User: The target is bacterial outer membrane porin F: MAEDLARFGRTRVYGINFDTDSAVIRAESKAVLDRIVTLLKADGSLKITVEGHTDNTGSLARNKALSQERADAVKAYLVKGGVDGARLRSVGYGSEKPVGNNGTAAGRAQNRRVELAKS
The starting nanobody, numbered sequentially along its chain, is: QVQLQESGGGLVQAGGSLRLSCAASRSILSFYFMNWYRQPPGMQRELVATIDRDGNTDYADSVKGRFTISRDRARNTVYLQMNSLKPEDTGVYYCNAIYIDIEEGESTRYWGQGTQVTVSS

Structure prediction before any mutation:
């Protein structure tokens, strides 16, 4: 995570999971999220946009709303973990920024992600 | 620590074939994704092919039908079979792996050093 942020200004984070059609963070995501908290506390100069991304399953409007809610939930987790909220933004992109082909299961799995981008 | 080592690049005439290999220092089934990227001259890296943990595959439109990603669990290696090569396929090809350990909170991308593919007209 830290190396990608330094090198590329952003990193893709897999392993942050939500209940189906929900912004409720599943318990198995805690360890990945806590590592993000540690990273942000170790470098107080980082300002980060939390980006929510979906695959193209469902409507564009629903995916945009859902991804925003999920990004907000991740931001809230980080703030609760002690990250200053002024360092954080949250944005939902829905299915607007695919990295894999939405026509395949593997491509959709790549698209279902959270990204951290330097603001 | 994960090390990825690409091989199999070279010079080939248009219409020819190459097979790239990516040997991993860890079991390839431990990765969430294994990918091939390429960087054409003067351009950014672009995703070419993906294989996930379950063996599902995905390809960039520009290579679909010509390239095949596969894996050999016994040799701990991922392959990219490239057929009907075009000059536009010229670039440095990178192996990439995404490792996730939910219990340790690891979500890490690893890169190989790249292998050059040059397709002459």
């Amino acid at each position: 995570m830290a190396e990608d942020l330094a090198r590329f200004g952003r990193t893709r984070v897999y392993g942050i999971n939500f209940d189906t059609d929900s912004a409720v963070i599943r318990a198995e995501s805690k360890a990945v999220l806590d590592r993000i908290v540690t990273l942000l506390k170790a470098d107080g100069s980082l300002k980060i946009t939390v980006e929510g991304h979906t695959d193209n399953t469902g409507s564009l409007a629903r995916n945009k709303a859902l991804s925003q809610e999920r990004a907000d939930a991740v931001k809230a987790y980080l703030v609760k973990g002690g990250v200053d909220g002024a360092r954080l933004r949250s944005v939902g992109y829905g299915s607007e920024k695919p990295v894999g082909n939405n026509g395949t299961a593997a491509g959709r799995a790549q698209n279902r992600r959270v990204e951290l981008a330097k603001s | 620590q994960v090390q990825l080592q690409e091989s199999g690049g070279g010079l080939v005439q248009a219409g020819g074939s190459l097979r790239l290999s990516c040997a991993a220092s860890r079991s390839i089934l431990s990765f969430y994704f294994m990918n091939w990227y390429r960087q054409p001259p003067g351009m950014q890296r672009e995703l070419v092919a993906t294989i996930d943990r379950d063996g599902n595959t995905d390809y960039a439109d520009s290579v679909k039908g010509r390239f095949t990603i596969s894996r050999d669990r016994a040799r701990n290696t991922v392959y990219l079979q490239m057929n009907s090569l075009k000059p536009e396929d010229t670039g440095v090809y990178y192996c990439n792996a995404i490792y996730i350990d939910i219990e340790e909170g690891e979500s890490t991308r690893y890169w190989g050093q790249g292998t050059q593919v040059t397709v002459s007209s």

Reply: All structures and outcomes here are computed predictions, untested by experiment.

User: Characterise the effect of F33H with E104W on binding.

Reply: Predicted binding suffers. The binder's F33, in CDR1, rests against target Y14, A109 and Q110, while E104 in CDR3 hydrogen-bonds through its backbone to target R35. The new design has no reliable placement. Histidine may be too polar for that patch, but tryptophan could also be responsible.

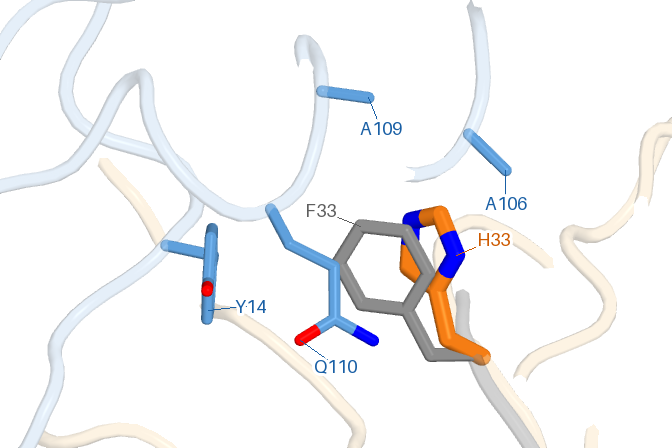
F33H overlaid on the earlier pose near target Y14, A109 and Q110, with the old side chain gray, the new one orange and target residues blue. The close-ups each come from a single predicted structure, whose polar contacts are dashed; only those that persist from model to model count as bonds in the text.

User: In the model, do I98T and E104Y tighten or loosen the complex?

Reply: They tighten the modelled complex greatly, and this becomes the running best. Both CDR3 positions actually lose contact: T98 only grazes target Y14, where isoleucine packed, and Y104 only brushes target R35, without the backbone hydrogen bond. Elsewhere, binder R109 gains packing against target R12. The loop may settle differently, but these contacts hardly explain the gain, and neither change can be credited alone.

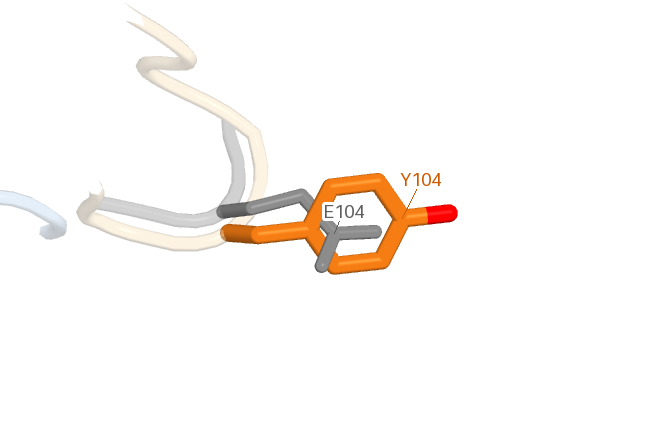
E104Y, with no target residue near enough to draw.

User: How does Y32W fare against the running best?

Reply: It is predicted to fare far worse. The binder's Y32, in CDR1, lies against target Y14, and with tryptophan the model finds no convincing complex. The larger double ring may not fit there.

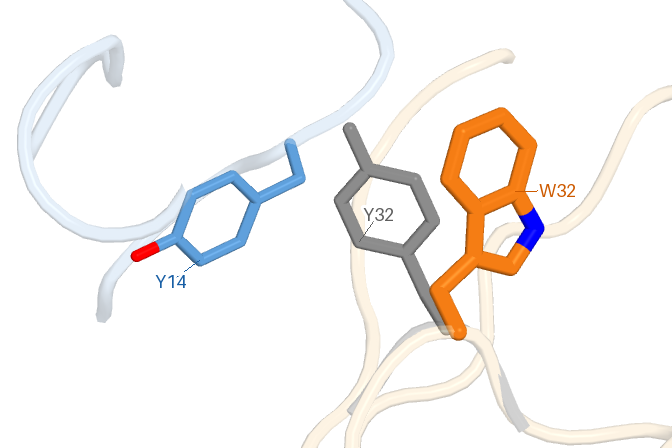
Y32W overlaid on the earlier pose beside target Y14.

User: What is the expected affinity change for I102L?

Reply: A large predicted increase, making this the running best. Isoleucine at this CDR3 position packs against target E28; leucine keeps that contact and adds target G15. The two are equally large, but leucine branches farther from the backbone, which probably helps it reach the surface that glycine leaves exposed.

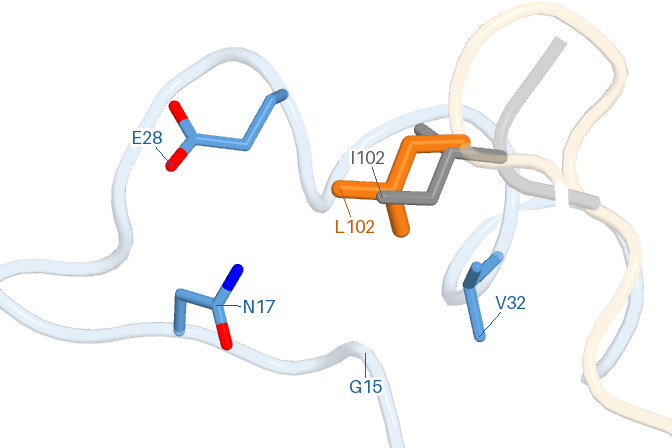
I102L among target G15, N17, E28 and V32.

User: Does binding get worse or better with G105E and S107Y?

Reply: Much worse, the model predicts, with no dependable pose. In CDR3, the backbone of G105 hydrogen-bonds to target R35, while S107 hydrogen-bonds to the backbone of target Y14 and sits against target V32. Both small residues become much larger, so crowding at either is plausible.

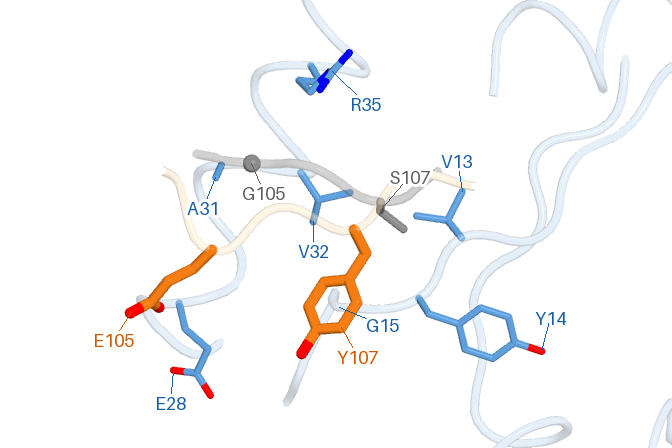
G105E and S107Y near target Y14, V32 and R35.

User: What consequence do N56T and L102F have for binding?

Reply: Predicted binding becomes much weaker. The binder's N56, in CDR2, only skims target A105 and A106, whereas L102 fits against target G15 and E28. No reliable complex remains. I suspect the bulky phenylalanine ring, though the threonine is not ruled out.

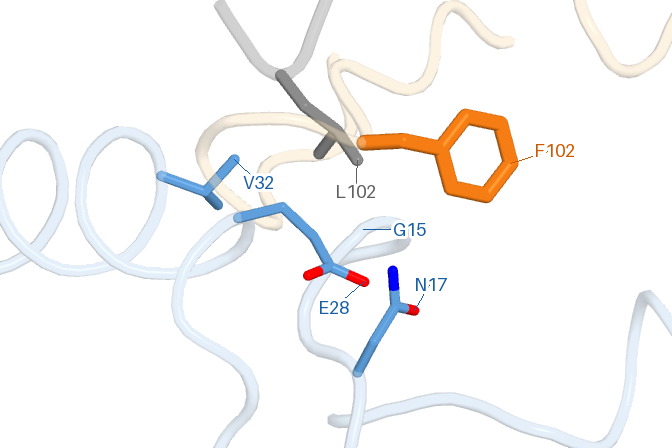
L102F overlaid on the earlier pose near target G15 and E28.

User: Characterise the effect of F33Y with S107A.

Reply: Predicted binding suffers badly, and the binder's placement becomes uncertain. Tyrosine adds a hydroxyl where F33 meets target Y14, A109 and Q110. Alanine removes the hydroxyl of S107, a likely partner for the target's Y14 backbone. Either could be costly.

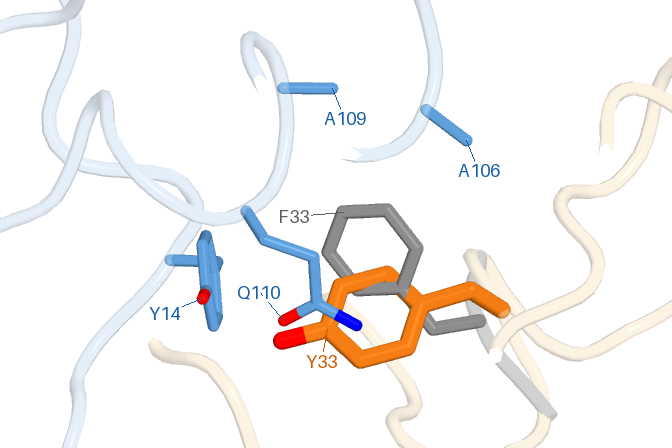
F33Y overlaid on the earlier pose near target Y14, A109 and Q110.

User: Do T98I and L102P tighten or loosen the modelled complex?

Reply: They loosen it greatly, leaving no trustworthy pose. In the running best, binder T98 packs against target Y14, and L102 against target G15 and E28. The starting design accommodates isoleucine at 98, so proline is the likelier cause, being shorter than leucine and restricting the loop's backbone. The pair does not prove it.

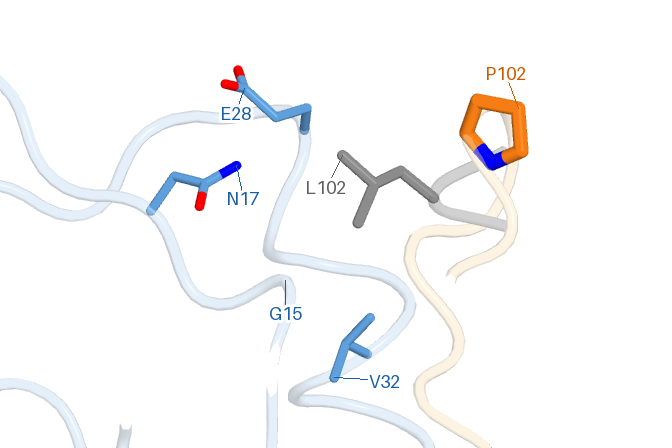
L102P overlaid on the earlier pose near target G15 and E28.

User: How does N35D compare with the running best?

Reply: It fares far worse in the prediction. The binder's N35, in CDR1, hydrogen-bonds to target Q110, and with aspartate the model cannot settle on a complex. The shape is nearly identical, so the cause is probably the lost hydrogen-bond donor or the added negative charge.

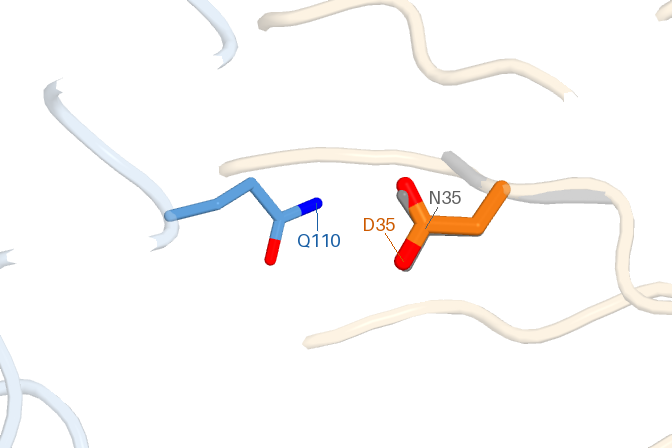
N35D overlaid on the earlier pose beside target Q110.

User: What affinity change is expected for E103L?

Reply: None to speak of is predicted, so the running best stays. Glutamate and leucine at this CDR3 position both just graze target A31. With so little contact, the choice between charged and hydrophobic seems to matter little.

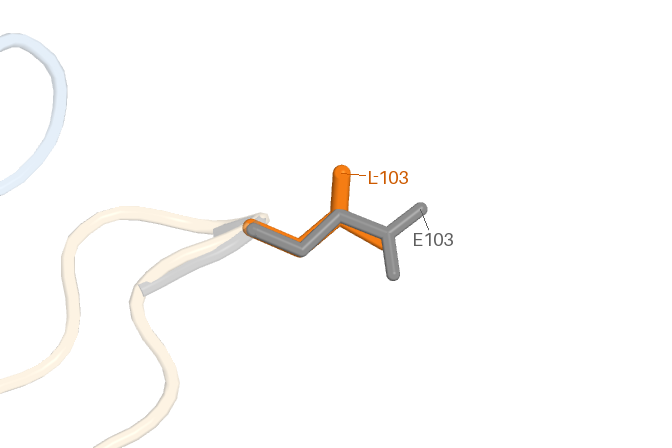
E103L, with no target residue near enough to draw.

User: Is binding worse or better with F33N and D52L?

Reply: Much worse, according to the model, which gives no credible pose. Asparagine removes the binder's ring from target Y14, A109 and Q110. Leucine puts a bulkier, nonpolar group where D52 in CDR2 meets target A106. Lost packing, crowding or both could explain it.

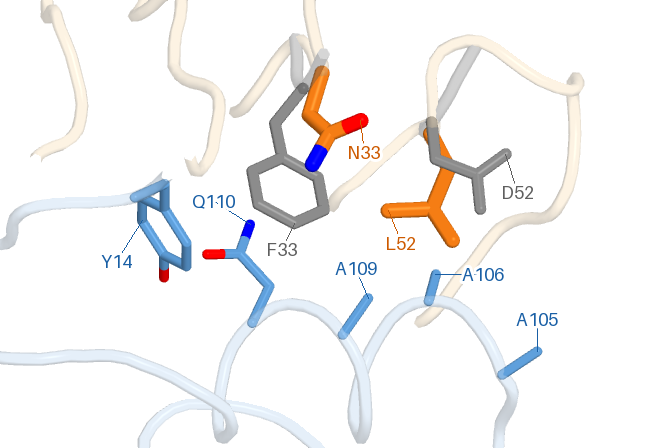
F33N and D52L overlaid on the earlier pose near target Y14, A106, A109 and Q110.

User: What do T50V and Y104R do to binding?

Reply: Predicted binding becomes much weaker, with no dependable placement. The binder's T50, in CDR2, both packs against and hydrogen-bonds to target Q110; valine keeps its shape but lacks the hydroxyl. In the running best, the Y104 backbone hydrogen-bonds to target R35, so arginine there might bring like charges together. Their effects cannot be separated.

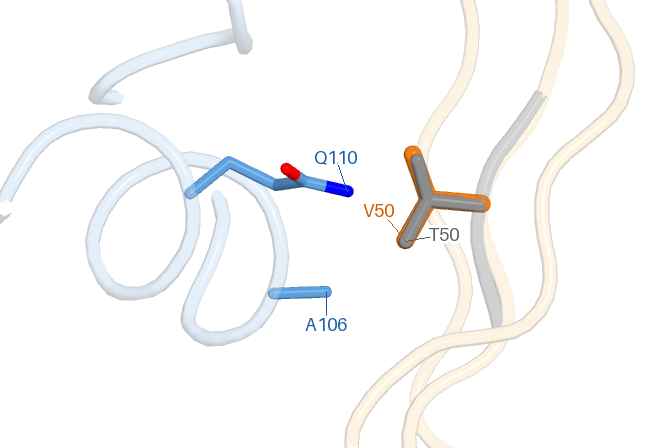
T50V overlaid on the earlier pose near target A106 and Q110.

User: Characterise the effect of D52N with D58E.

Reply: Predicted binding suffers greatly, and the pose becomes unreliable. In CDR2, D52 rests on target A106. D58 hydrogen-bonds to target T104 and the backbone of target N101, and packs against both as well as target A106 and G107. Glutamate's extra carbon may misalign this network, although losing the charge at 52 could also matter.

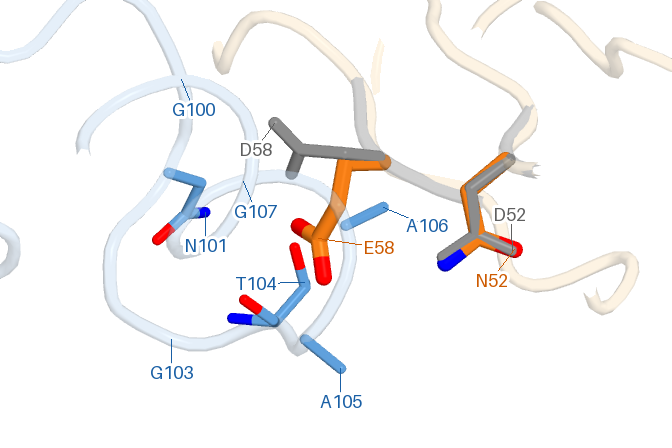
D52N and D58E overlaid on the earlier pose near target N101, T104, A106 and G107.

User: In the model, does Y59N tighten or loosen the complex?

Reply: It loosens the modelled complex. Tyrosine and asparagine at this CDR2 position both make only marginal contact with target N101, but elsewhere binder T98 stops packing against target Y14. The tyrosine may support the binding surface indirectly.

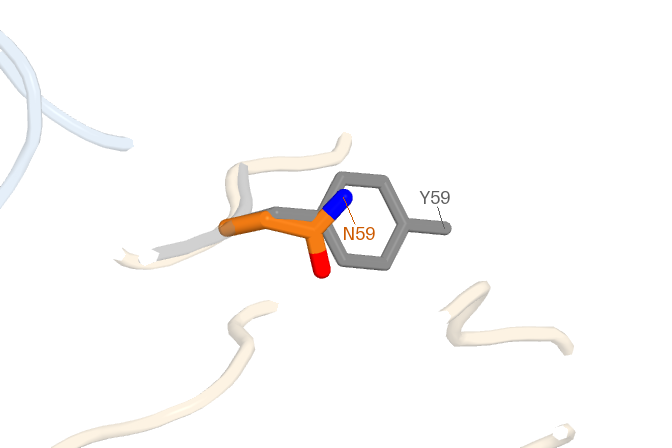
Y59N, with no target residue near enough to draw.

User: How does R109K fare against the running best?

Reply: Far worse, by prediction. The binder's R109, in CDR3, forms a salt bridge with target D4 and packs against target R12 despite their like charges. Lysine keeps the charge, yet no convincing complex forms. Arginine's reach and its flat guanidinium group, which can stack on another arginine, probably matter.

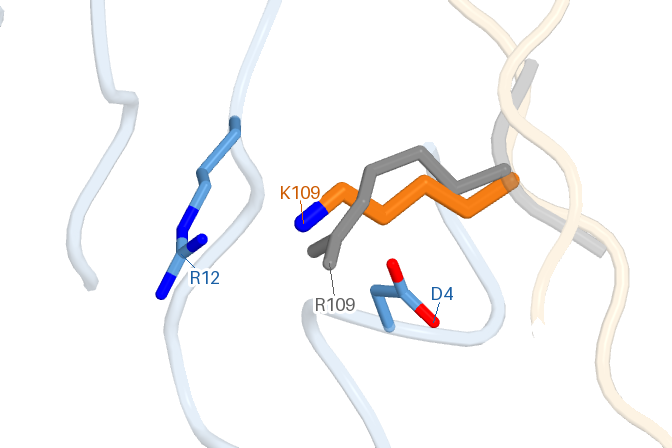
R109K overlaid on the earlier pose near target D4 and R12.

User: What is the expected affinity change for T50I?

Reply: A large predicted decrease, without a reliable pose. Isoleucine is larger than the binder's T50 and cannot make its side-chain hydrogen bond to target Q110. Valine, in the earlier pair, also lacks the hydroxyl, which suggests that this polar contact matters.

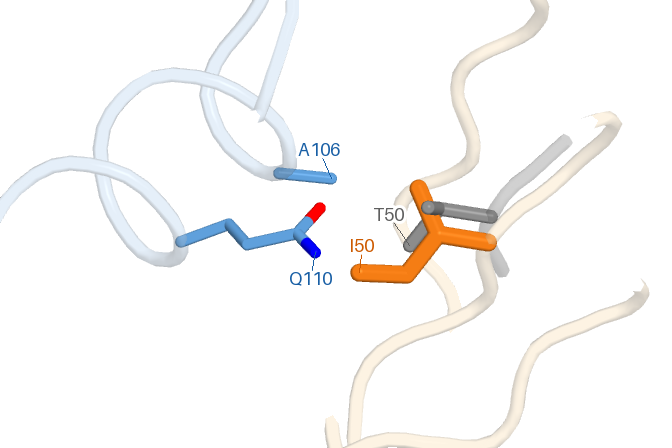
T50I near target A106 and Q110.

User: Which design is best overall, and what does this target want?

Reply: The best carries I98T, I102L and E104Y, and is predicted to bind far better than the start, with a confidently modelled interface.

Its sequence is: QVQLQESGGGLVQAGGSLRLSCAASRSILSFYFMNWYRQPPGMQRELVATIDRDGNTDYADSVKGRFTISRDRARNTVYLQMNSLKPEDTGVYYCNATYIDLEYGESTRYWGQGTQVTVSS

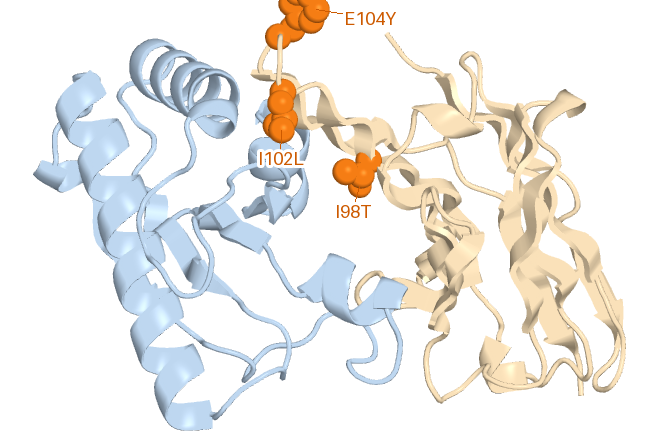
The final complex, with the target pale blue, the binder pale orange and the changed side chains as orange spheres.

The predictions favor neutral hydrogen-bonding partners for target Q110, namely binder N35 and T50, alongside the nonpolar ring of F33. Binder F33, T98 and I100 cover target Y14, and the short, acidic D58 engages target N101 and T104.

In CDR3, they favor leucine at 102 against target G15 and E28, and arginine at 109 against target D4 and R12. Small G105 and S107 also appear suited, and T98 with Y104 helps, though these are only ever changed in pairs. Binder framework residues Y37, R45 and W111 add contacts with target D4, F8 and R12, and position 103 tolerates leucine.

The clearest things to avoid in the binder are tryptophan at 32, aspartate at 35, isoleucine at 50, asparagine at 59 and lysine at 109. Paired changes also urge caution at 33, 52 and 58, and with phenylalanine or proline at 102. Even a chemically conservative change can greatly weaken predicted binding to this target.